Fitting a nanobody to a Chitinophaga acetyltransferase domain

How can a binder cover greasy and aromatic side chains while also satisfying the charged groups and exposed backbone beside them? That is the problem posed by this site on an acetyltransferase (GNAT) domain-containing protein from Chitinophaga, where a helix lies near the start of the chain. Every structure and outcome here is computed, so each verdict reflects a prediction and not a laboratory measurement.

The target sequence is MKVLFETARLQVRTLAATDDAFILELLNTPSWLQYIGDRQIRTLADAQRYIMNNLLRLYAEQGYGAWVAVLKETGNAIGICGLFKRKYLDQPDIGFAFLPQAEGLGYGYEAATGTVEYSRQNFPFPACLPLHSQIITALYVC

The starting nanobody is QVQLQESGGGLVQAGGSLRLSCAASGNTSALDYAGWYRQAPGKEREFVAAIFEDDITFYADSVKGRFTISRDNAKNTVYLQMNSLKPEDTAVYYCASIGYGYWGQGTQVTVSS

The predicted pose of the binder on its target:
Amino acid sequence: MKVLFETARLQVRTLAATDDAFILELLNTPSWLQYIGDRQIRTLADAQRYIMNNLLRLYAEQGYGAWVAVLKETGNAIGICGLFKRKYLDQPDIGFAFLPQAEGLGYGYEAATGTVEYSRQNFPFPACLPLHSQIITALYVC
Amino acid sequence: QVQLQESGGGLVQAGGSLRLSCAASGNTSALDYAGWYRQAPGKEREFVAAIFEDDITFYADSVKGRFTISRDNAKNTVYLQMNSLKPEDTAVYYCASIGYGYWGQGTQVTVSS
């Protein structure tokens, strides 16, 4: 696990195989199922396989992807954020998804802002589309 | 901040072998997530291999079984052992620090028939 950056309240780190329980929970939230879709992840073994074959493999192939937002105060993973490639865009855009108990507290915007700043320093392309458009779009489609 | 230096490229006949090296300076954890990518003339850069924490590895289908990625933490260096080379493997090979966006300058690998 590698810390990429911090915000006022969040530590954003690389995803690890030990995030299986968190990924299982997140992918079965109402928001995920409604806006992103059902990935058929039902067990810890399913989540572990999804982490390896979809999240970590994509990260290895592209050099960017989904990162874990950890609440500093509790040490708990509360969401994901990162860069995502869409068919209709020439560049990746910012996306995030958070557990229901972490919604409405500004964590998504905080994570997205930090992701933009980190991406500008570490990648050769424009970090993303404007934040407020990408945050709404990412929440809707990611 | 972090600099990555590739070495070990060159001209080799089909069926031959090469070993690429990528040495990192600066941040000693820059290669905890490391990868090799390649770009042939007129093509997009493509993934070759990666090594993550706990030596978890990923390979592109086109190199699986022929290439091996490894790491020497004492030397802060990542290697790509390339065996059974084919003309299709001809490209500039880049080392990257995955997640930090650091890239080497690349090393040319040319495989003649």
């Amino acid at each position: 696990m590698k810390v990429l950056f911090e915000t006022a309240r969040l530590q954003v780190r690389t995803l690890a195989a030990t995030d299986d329980a968190f990924i299982l929970e997140l992918l079965n939230t109402p928001s995920w199922l409604q806006y992103i879709g059902d990935r058929q992840i039902r067990t810890l073994a399913d989540a572990q396989r999804y982490i390896m074959n979809n999240l970590l493999r994509l990260y290895a192939e592209q050099g960017y992807g989904a990162w874990v937002a950890v609440l500093k105060e509790t040490g708990n993973a509360i969401g994901i954020c990162g860069l995502f490639k869409r068919k209709y865009l020439d560049q990746p855009d910012i996306g995030f998804a958070f557990l229901p108990q972490a919604e409405g507290l500004g964590y998504g915007y905080e994570a997205a802002t930090g992701t933009v700043e980190y991406s500008r320093q570490n990648f050769p392309f424009p970090a993303c589309l404007p934040l407020h458009s990408q945050i709404i779009t990412a929440l809707y489609v990611c | 901040q972090v600099q990555l230096q590739e070495s070990g490229g060159g001209l080799v006949q089909a069926g031959g072998s090469l070993r690429l090296s990528c040495a990192a300076s600066g941040n000693t954890s820059a290669l905890d997530y490391a990868g090799w990518y390649r770009q042939a003339p007129g093509k997009e850069r493509e993934f070759v291999a990666a090594i993550f924490e706990d030596d978890i590895t990923f390979y592109a289908d086109s190199v699986k079984g022929r290439f091996t990625i490894s790491r020497d933490n004492a030397k802060n260096t990542v290697y790509l052992q390339m065996n059974s080379l084919k003309p299709e493997d001809t490209a500039v090979y880049y080392c990257a620090s995955i997640g930090y966006g650091y890239w080497g300058q690349g090393t040319q690998v040319t495989v003649s028939s």

Residues are numbered sequentially along each chain, not by an antibody convention. Each variant is compared with the parent sequence, meaning the best design so far. Both chains have a Tyr59.

1. Is predicted binding preserved, improved or reduced following G99R? It is greatly reduced. In the binder's CDR3, the backbone of Gly99 hydrogen-bonds to target Tyr59 and Tyr118, whereas the arginine variant has no reliable pose. A long, positive side chain may be hard to accommodate among these aromatic rings and near target Lys2.

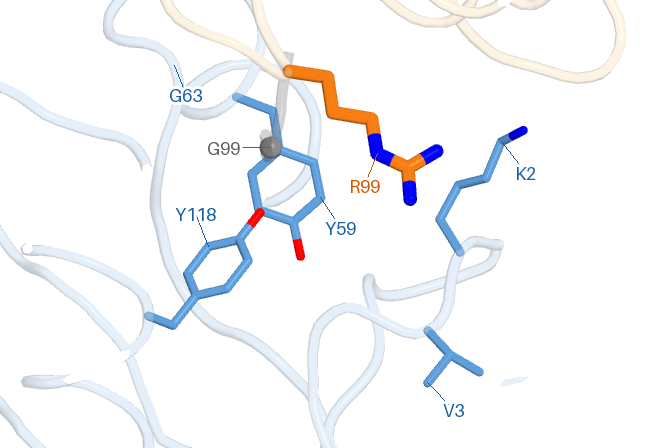
G99R beside target Lys2, Tyr59 and Tyr118, with the old side chain gray, the new one orange and target residues blue, as in all the close-ups. Here and below, any dashes link polar atoms that lie close in one sampled model; the description keeps to bonds found in a majority of the models.

2. Is modelled binding worse or better with S29A? Neither; it is about the same. Binder Ser29, in CDR1, hydrogen-bonds to target Lys2 through both backbone and side chain. Alanine keeps only the backbone bond, which suggests that the hydroxyl adds little in this setting. The parent sequence keeps its serine.

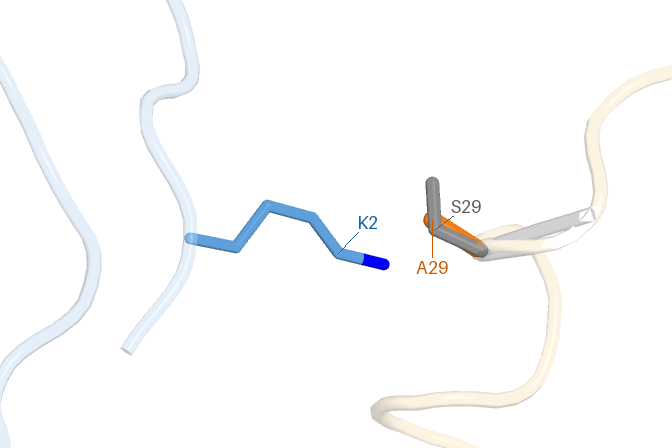
S29A near target Lys2, with the old binder laid onto the new pose.

3. What is the expected effect of E53Y on binding? It should enhance it, and the edit is carried forward. Like the glutamate before it, this CDR2 tyrosine rests against target Met1 and hydrogen-bonds to its backbone. An aromatic ring plausibly suits methionine better than a carboxylate does. Elsewhere, binder Tyr33 gains contact with target Tyr59, while binder Asp32 loses its salt bridge to Lys2.

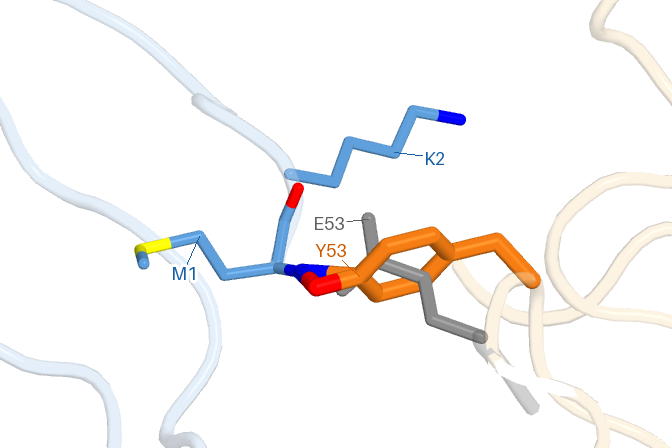
E53Y beside target Met1 and Lys2.

4. How does the F52Y variant compare with the parent sequence in predicted affinity? It falls far short. Binder Phe52, in CDR2, lies against Leu56, Tyr59 and Ala60 of the target helix, but with tyrosine the binder cannot be placed with confidence. The added hydroxyl probably crowds this nonpolar patch or is buried without a partner.

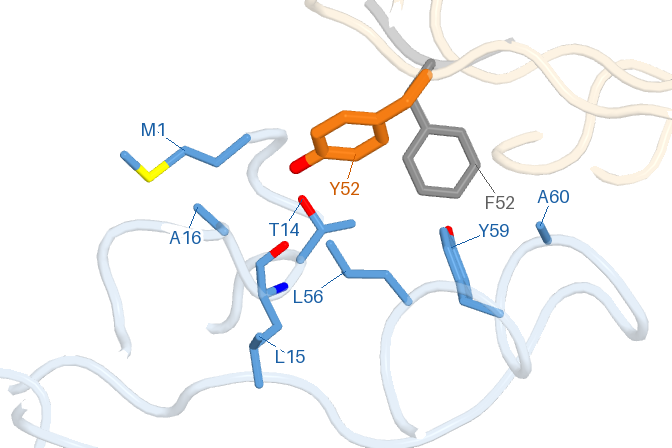
F52Y laid onto the earlier design's pose, near target Leu56, Tyr59 and Ala60.

5. Is it true that Y100Q would boost the binder's affinity? Yes, predicted affinity goes up, and the edit joins the parent sequence. Tyr100, in CDR3, both leans on target Lys2 and hydrogen-bonds to it. Glutamine keeps only the bond, and binder Phe52 slips off target Tyr59. These losses do not explain the gain, though a smaller polar group may sit more easily beside the lysine.

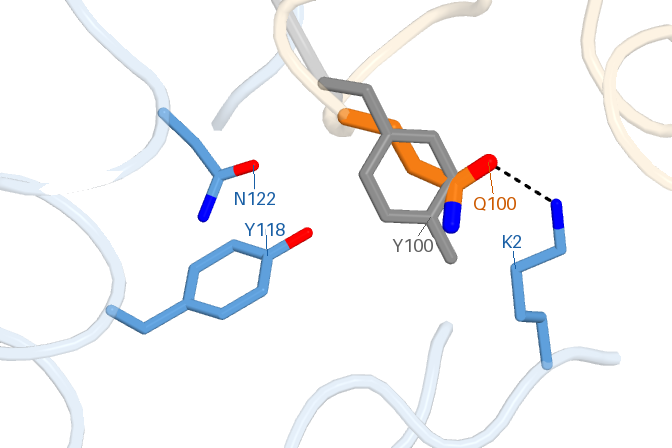
Y100Q among target Lys2, Tyr118 and Asn122.

6. Does Y59A preserve, improve or reduce computed binding? It reduces it sharply, leaving no dependable pose. The binder's Tyr59, in CDR2, hydrogen-bonds to target Arg57 through its backbone, which alanine could also do. The ring may therefore matter indirectly, by supporting the binder's own structure.

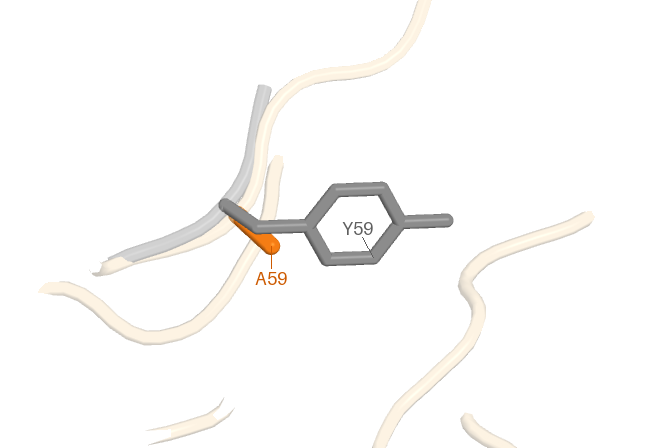
Y59A laid onto the earlier design's pose, with no target residue close enough to draw.

7. Is predicted binding worse or better with G99W? It is much worse. The binder's Gly99 backbone bonds to target Tyr118 in the parent sequence, but the tryptophan variant has no trustworthy placement. Its broad, rigid ring system may not fit the space by target Tyr59 and Trp67.

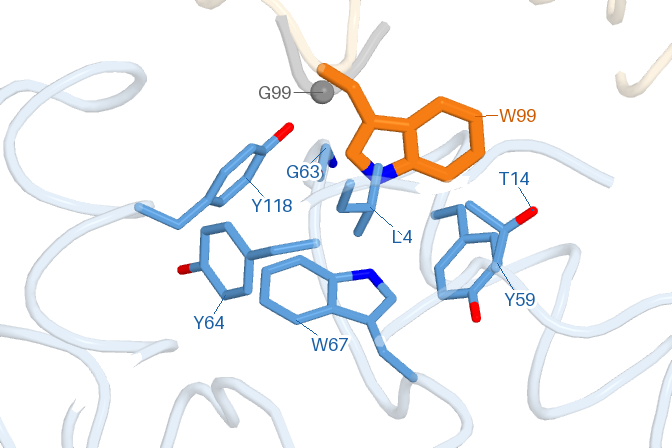
G99W near target Thr14, Tyr59, Trp67 and Tyr118.

8. What should we expect from F52Y now that the binder carries Gln100? It is again expected to diminish binding severely. Binder Phe52 here touches target Leu56 and Ala60, and tyrosine once more leaves the pose uncertain. The repeat strengthens the inference that this patch disfavors a hydroxyl.

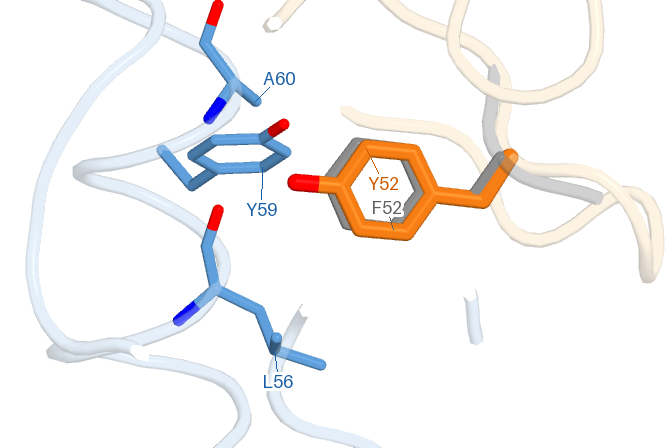
F52Y laid onto the earlier design's pose, beside target Leu56, Tyr59 and Ala60.

9. How does the Y59S variant measure up to the parent sequence? Its predicted affinity falls well below it. No convincing pose remains to show the backbone bond from binder position 59 to target Arg57. Serine offers a hydroxyl but, like alanine, lacks the ring, again pointing to a possible structural role for this tyrosine.

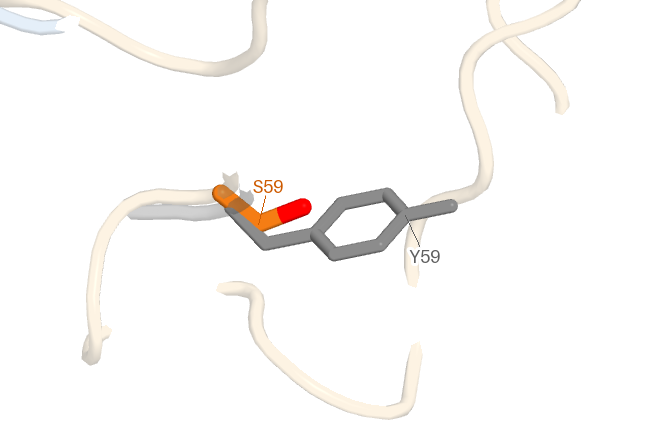
Y59S, with no target residue close enough to draw.

10. Would Y33R raise the binder's affinity? No, modelled affinity drops steeply. Binder Tyr33, in CDR1, nestles against target Lys2, Thr14 and Tyr59 and hydrogen-bonds to Thr14. With arginine, the complex is no longer reliably placed. Trading the ring for a positive charge next to a lysine probably costs packing and adds repulsion.

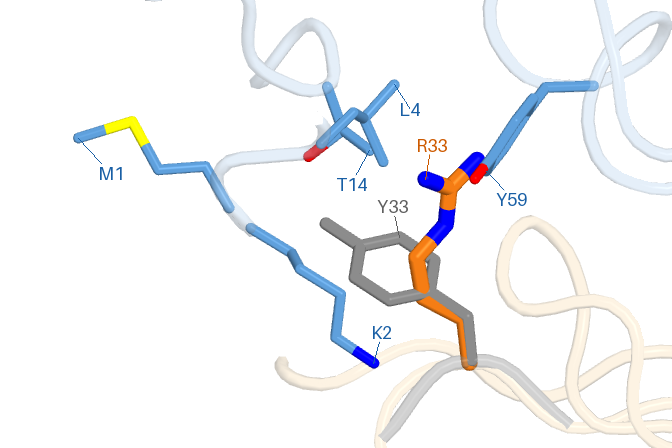
Y33R laid onto the earlier design's pose, near target Lys2, Thr14 and Tyr59.

11. Is predicted binding preserved, improved or reduced following S29A in the current parent sequence? It is greatly reduced, with no credible pose. Binder Ser29 now bonds to target Lys2 only through its backbone, so the contacts do not explain the drop. The same edit was neutral before E53Y/Y100Q, a reminder that a result may not transfer between backgrounds.

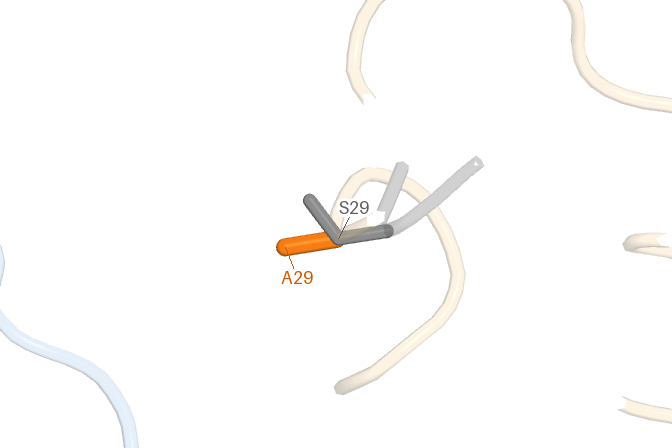
S29A, with no target residue close enough to draw.

12. Is computed binding worse or better with I98L? It is far worse. Binder Ile98, in CDR3, presses against target Tyr59, while the leucine variant yields no settled pose. The two side chains are similarly large and greasy, so isoleucine's branching next to the backbone may be what suits the contact or the loop.

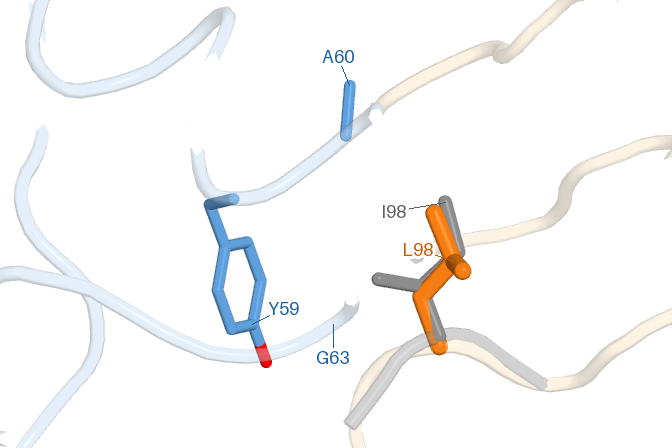
I98L laid onto the earlier design's pose, near target Tyr59, Ala60 and Gly63.

13. What effect is G99M expected to have on binding? It should strengthen it, and the edit is kept. The binder's Met99 retains glycine's backbone bond to target Tyr118 and adds packing against Thr14, Tyr59 and Trp67. Flexible and uncharged, methionine seems to fill a hollow that suits neither arginine's charge nor tryptophan's bulk. Binder Ser29 regains its side-chain bond to Lys2, Asp32 its salt bridge, and Phe52 its contact with target Tyr59. Meanwhile, binder Tyr33 leaves that tyrosine and Gln100 loses its bond to Lys2.

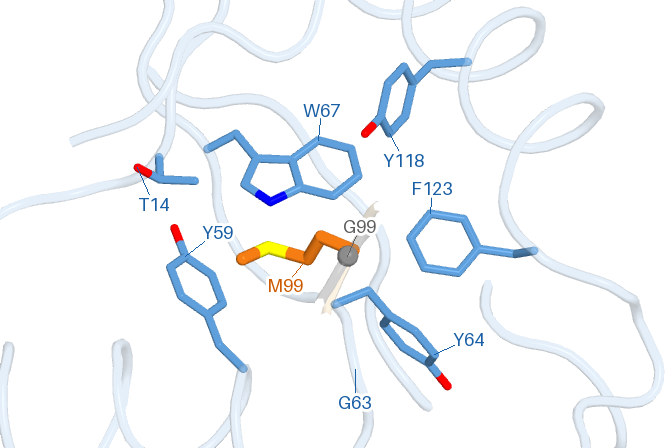
G99M among target Thr14, Tyr59, Trp67 and Tyr118.

14. How does the S29E variant compare with the parent sequence in predicted affinity? It matches it closely and is not adopted. A salt bridge from binder Glu29 to target Lys2 replaces serine's hydrogen bond. The charge pair may gain little because binder Asp32 already engages this lysine, and because a carboxylate is costly to take out of water.

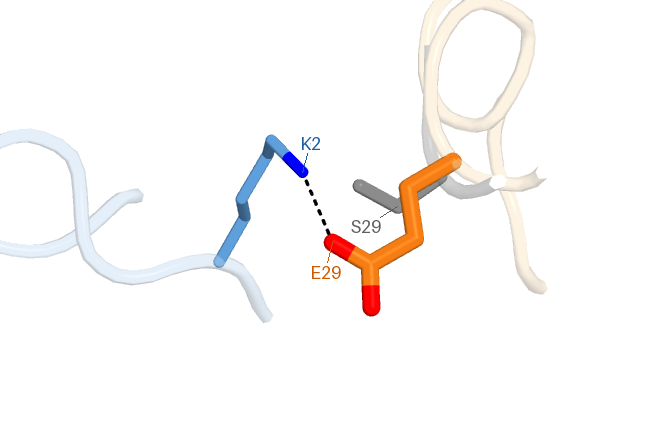
S29E beside target Lys2.

15. Is it true that Y33F would boost affinity? No, predicted affinity goes down. Phenylalanine still lies against target Lys2 and Thr14 but cannot hydrogen-bond to Thr14, and binder Tyr53 loses its hold on target Met1. The hydroxyl thus appears to help anchor this edge of the interface.

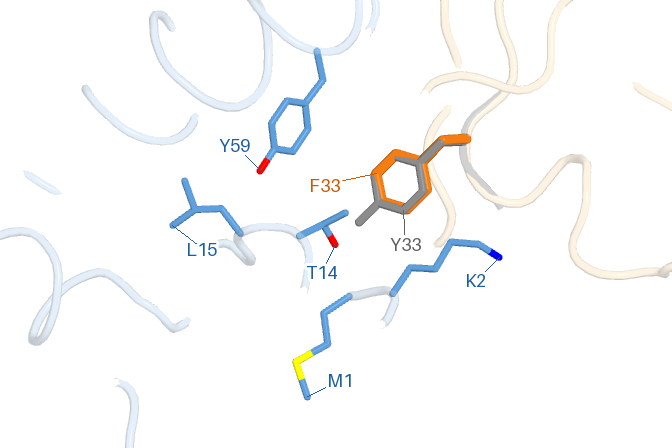
Y33F near target Met1, Lys2 and Thr14.

16. Does Q100T preserve, improve or reduce modelled binding? It roughly preserves it, and the parent sequence stands. Binder Gln100 rests on target Lys2, whereas the shorter threonine only grazes Lys2, Tyr118 and Asn122. Binder Asp32 also loses its salt bridge, so neither of these contacts seems essential here.

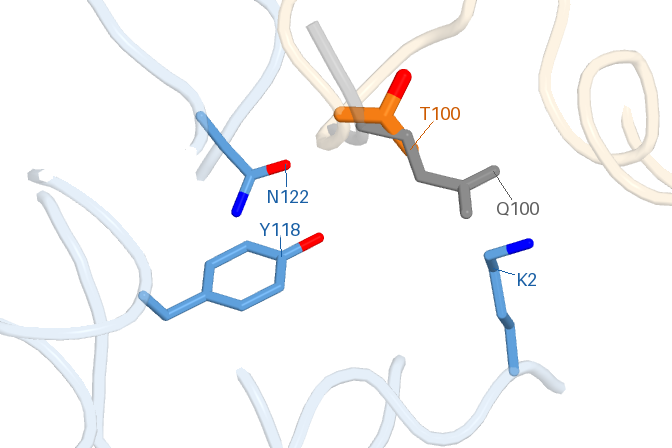
Q100T near target Lys2, Tyr118 and Asn122.

17. Is predicted binding worse or better with F58L? It is much worse. Binder Phe58, in CDR2, spans Met52, Leu56, Arg57 and Ala60 of the target helix, while leucine reaches only Arg57. Binder Ser29 also loses its bond to Lys2. Being hydrophobic is apparently not enough, as covering this surface seems to take the breadth of a ring.

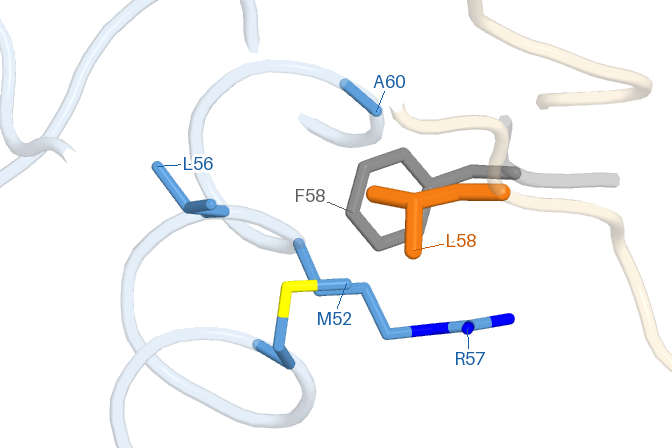
F58L beside target Met52, Leu56, Arg57 and Ala60.

The best design carries E53Y/G99M/Y100Q. It has a confidently modelled interface and is predicted to bind far better than the starting nanobody.

Its sequence is QVQLQESGGGLVQAGGSLRLSCAASGNTSALDYAGWYRQAPGKEREFVAAIFYDDITFYADSVKGRFTISRDNAKNTVYLQMNSLKPEDTAVYYCASIMQGYWGQGTQVTVSS

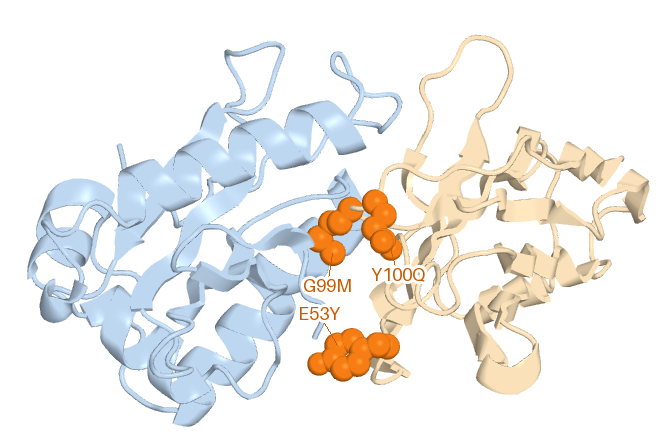
The final complex, with the target pale blue, the binder pale orange and the side chains that differ from the start as orange spheres.

What does this target want from a binder? Along its helix, the predictions favor broad nonpolar cover from binder Phe52 and Phe58, flanked by Ile56 and the framework's Phe47, which were never varied. They favor flexible, uncharged methionine at binder position 99, against target Thr14, Tyr59 and Trp67. Near the start of the target chain they favor tyrosines, with Tyr53 on Met1 and Tyr33 bonding to Thr14. Around target Lys2, modest polar side chains suffice: serine or glutamate at binder position 29, and glutamine or threonine at 100.

The predictions also favor keeping the binder's Ile98 and Tyr59, whose roles may be partly structural. They argue against arginine at binder positions 33 and 99, tryptophan at 99, adding a hydroxyl at 52 or removing it at 33, and shrinking the ring at 58. Alanine at 29 is a risk that depends on the rest of the sequence.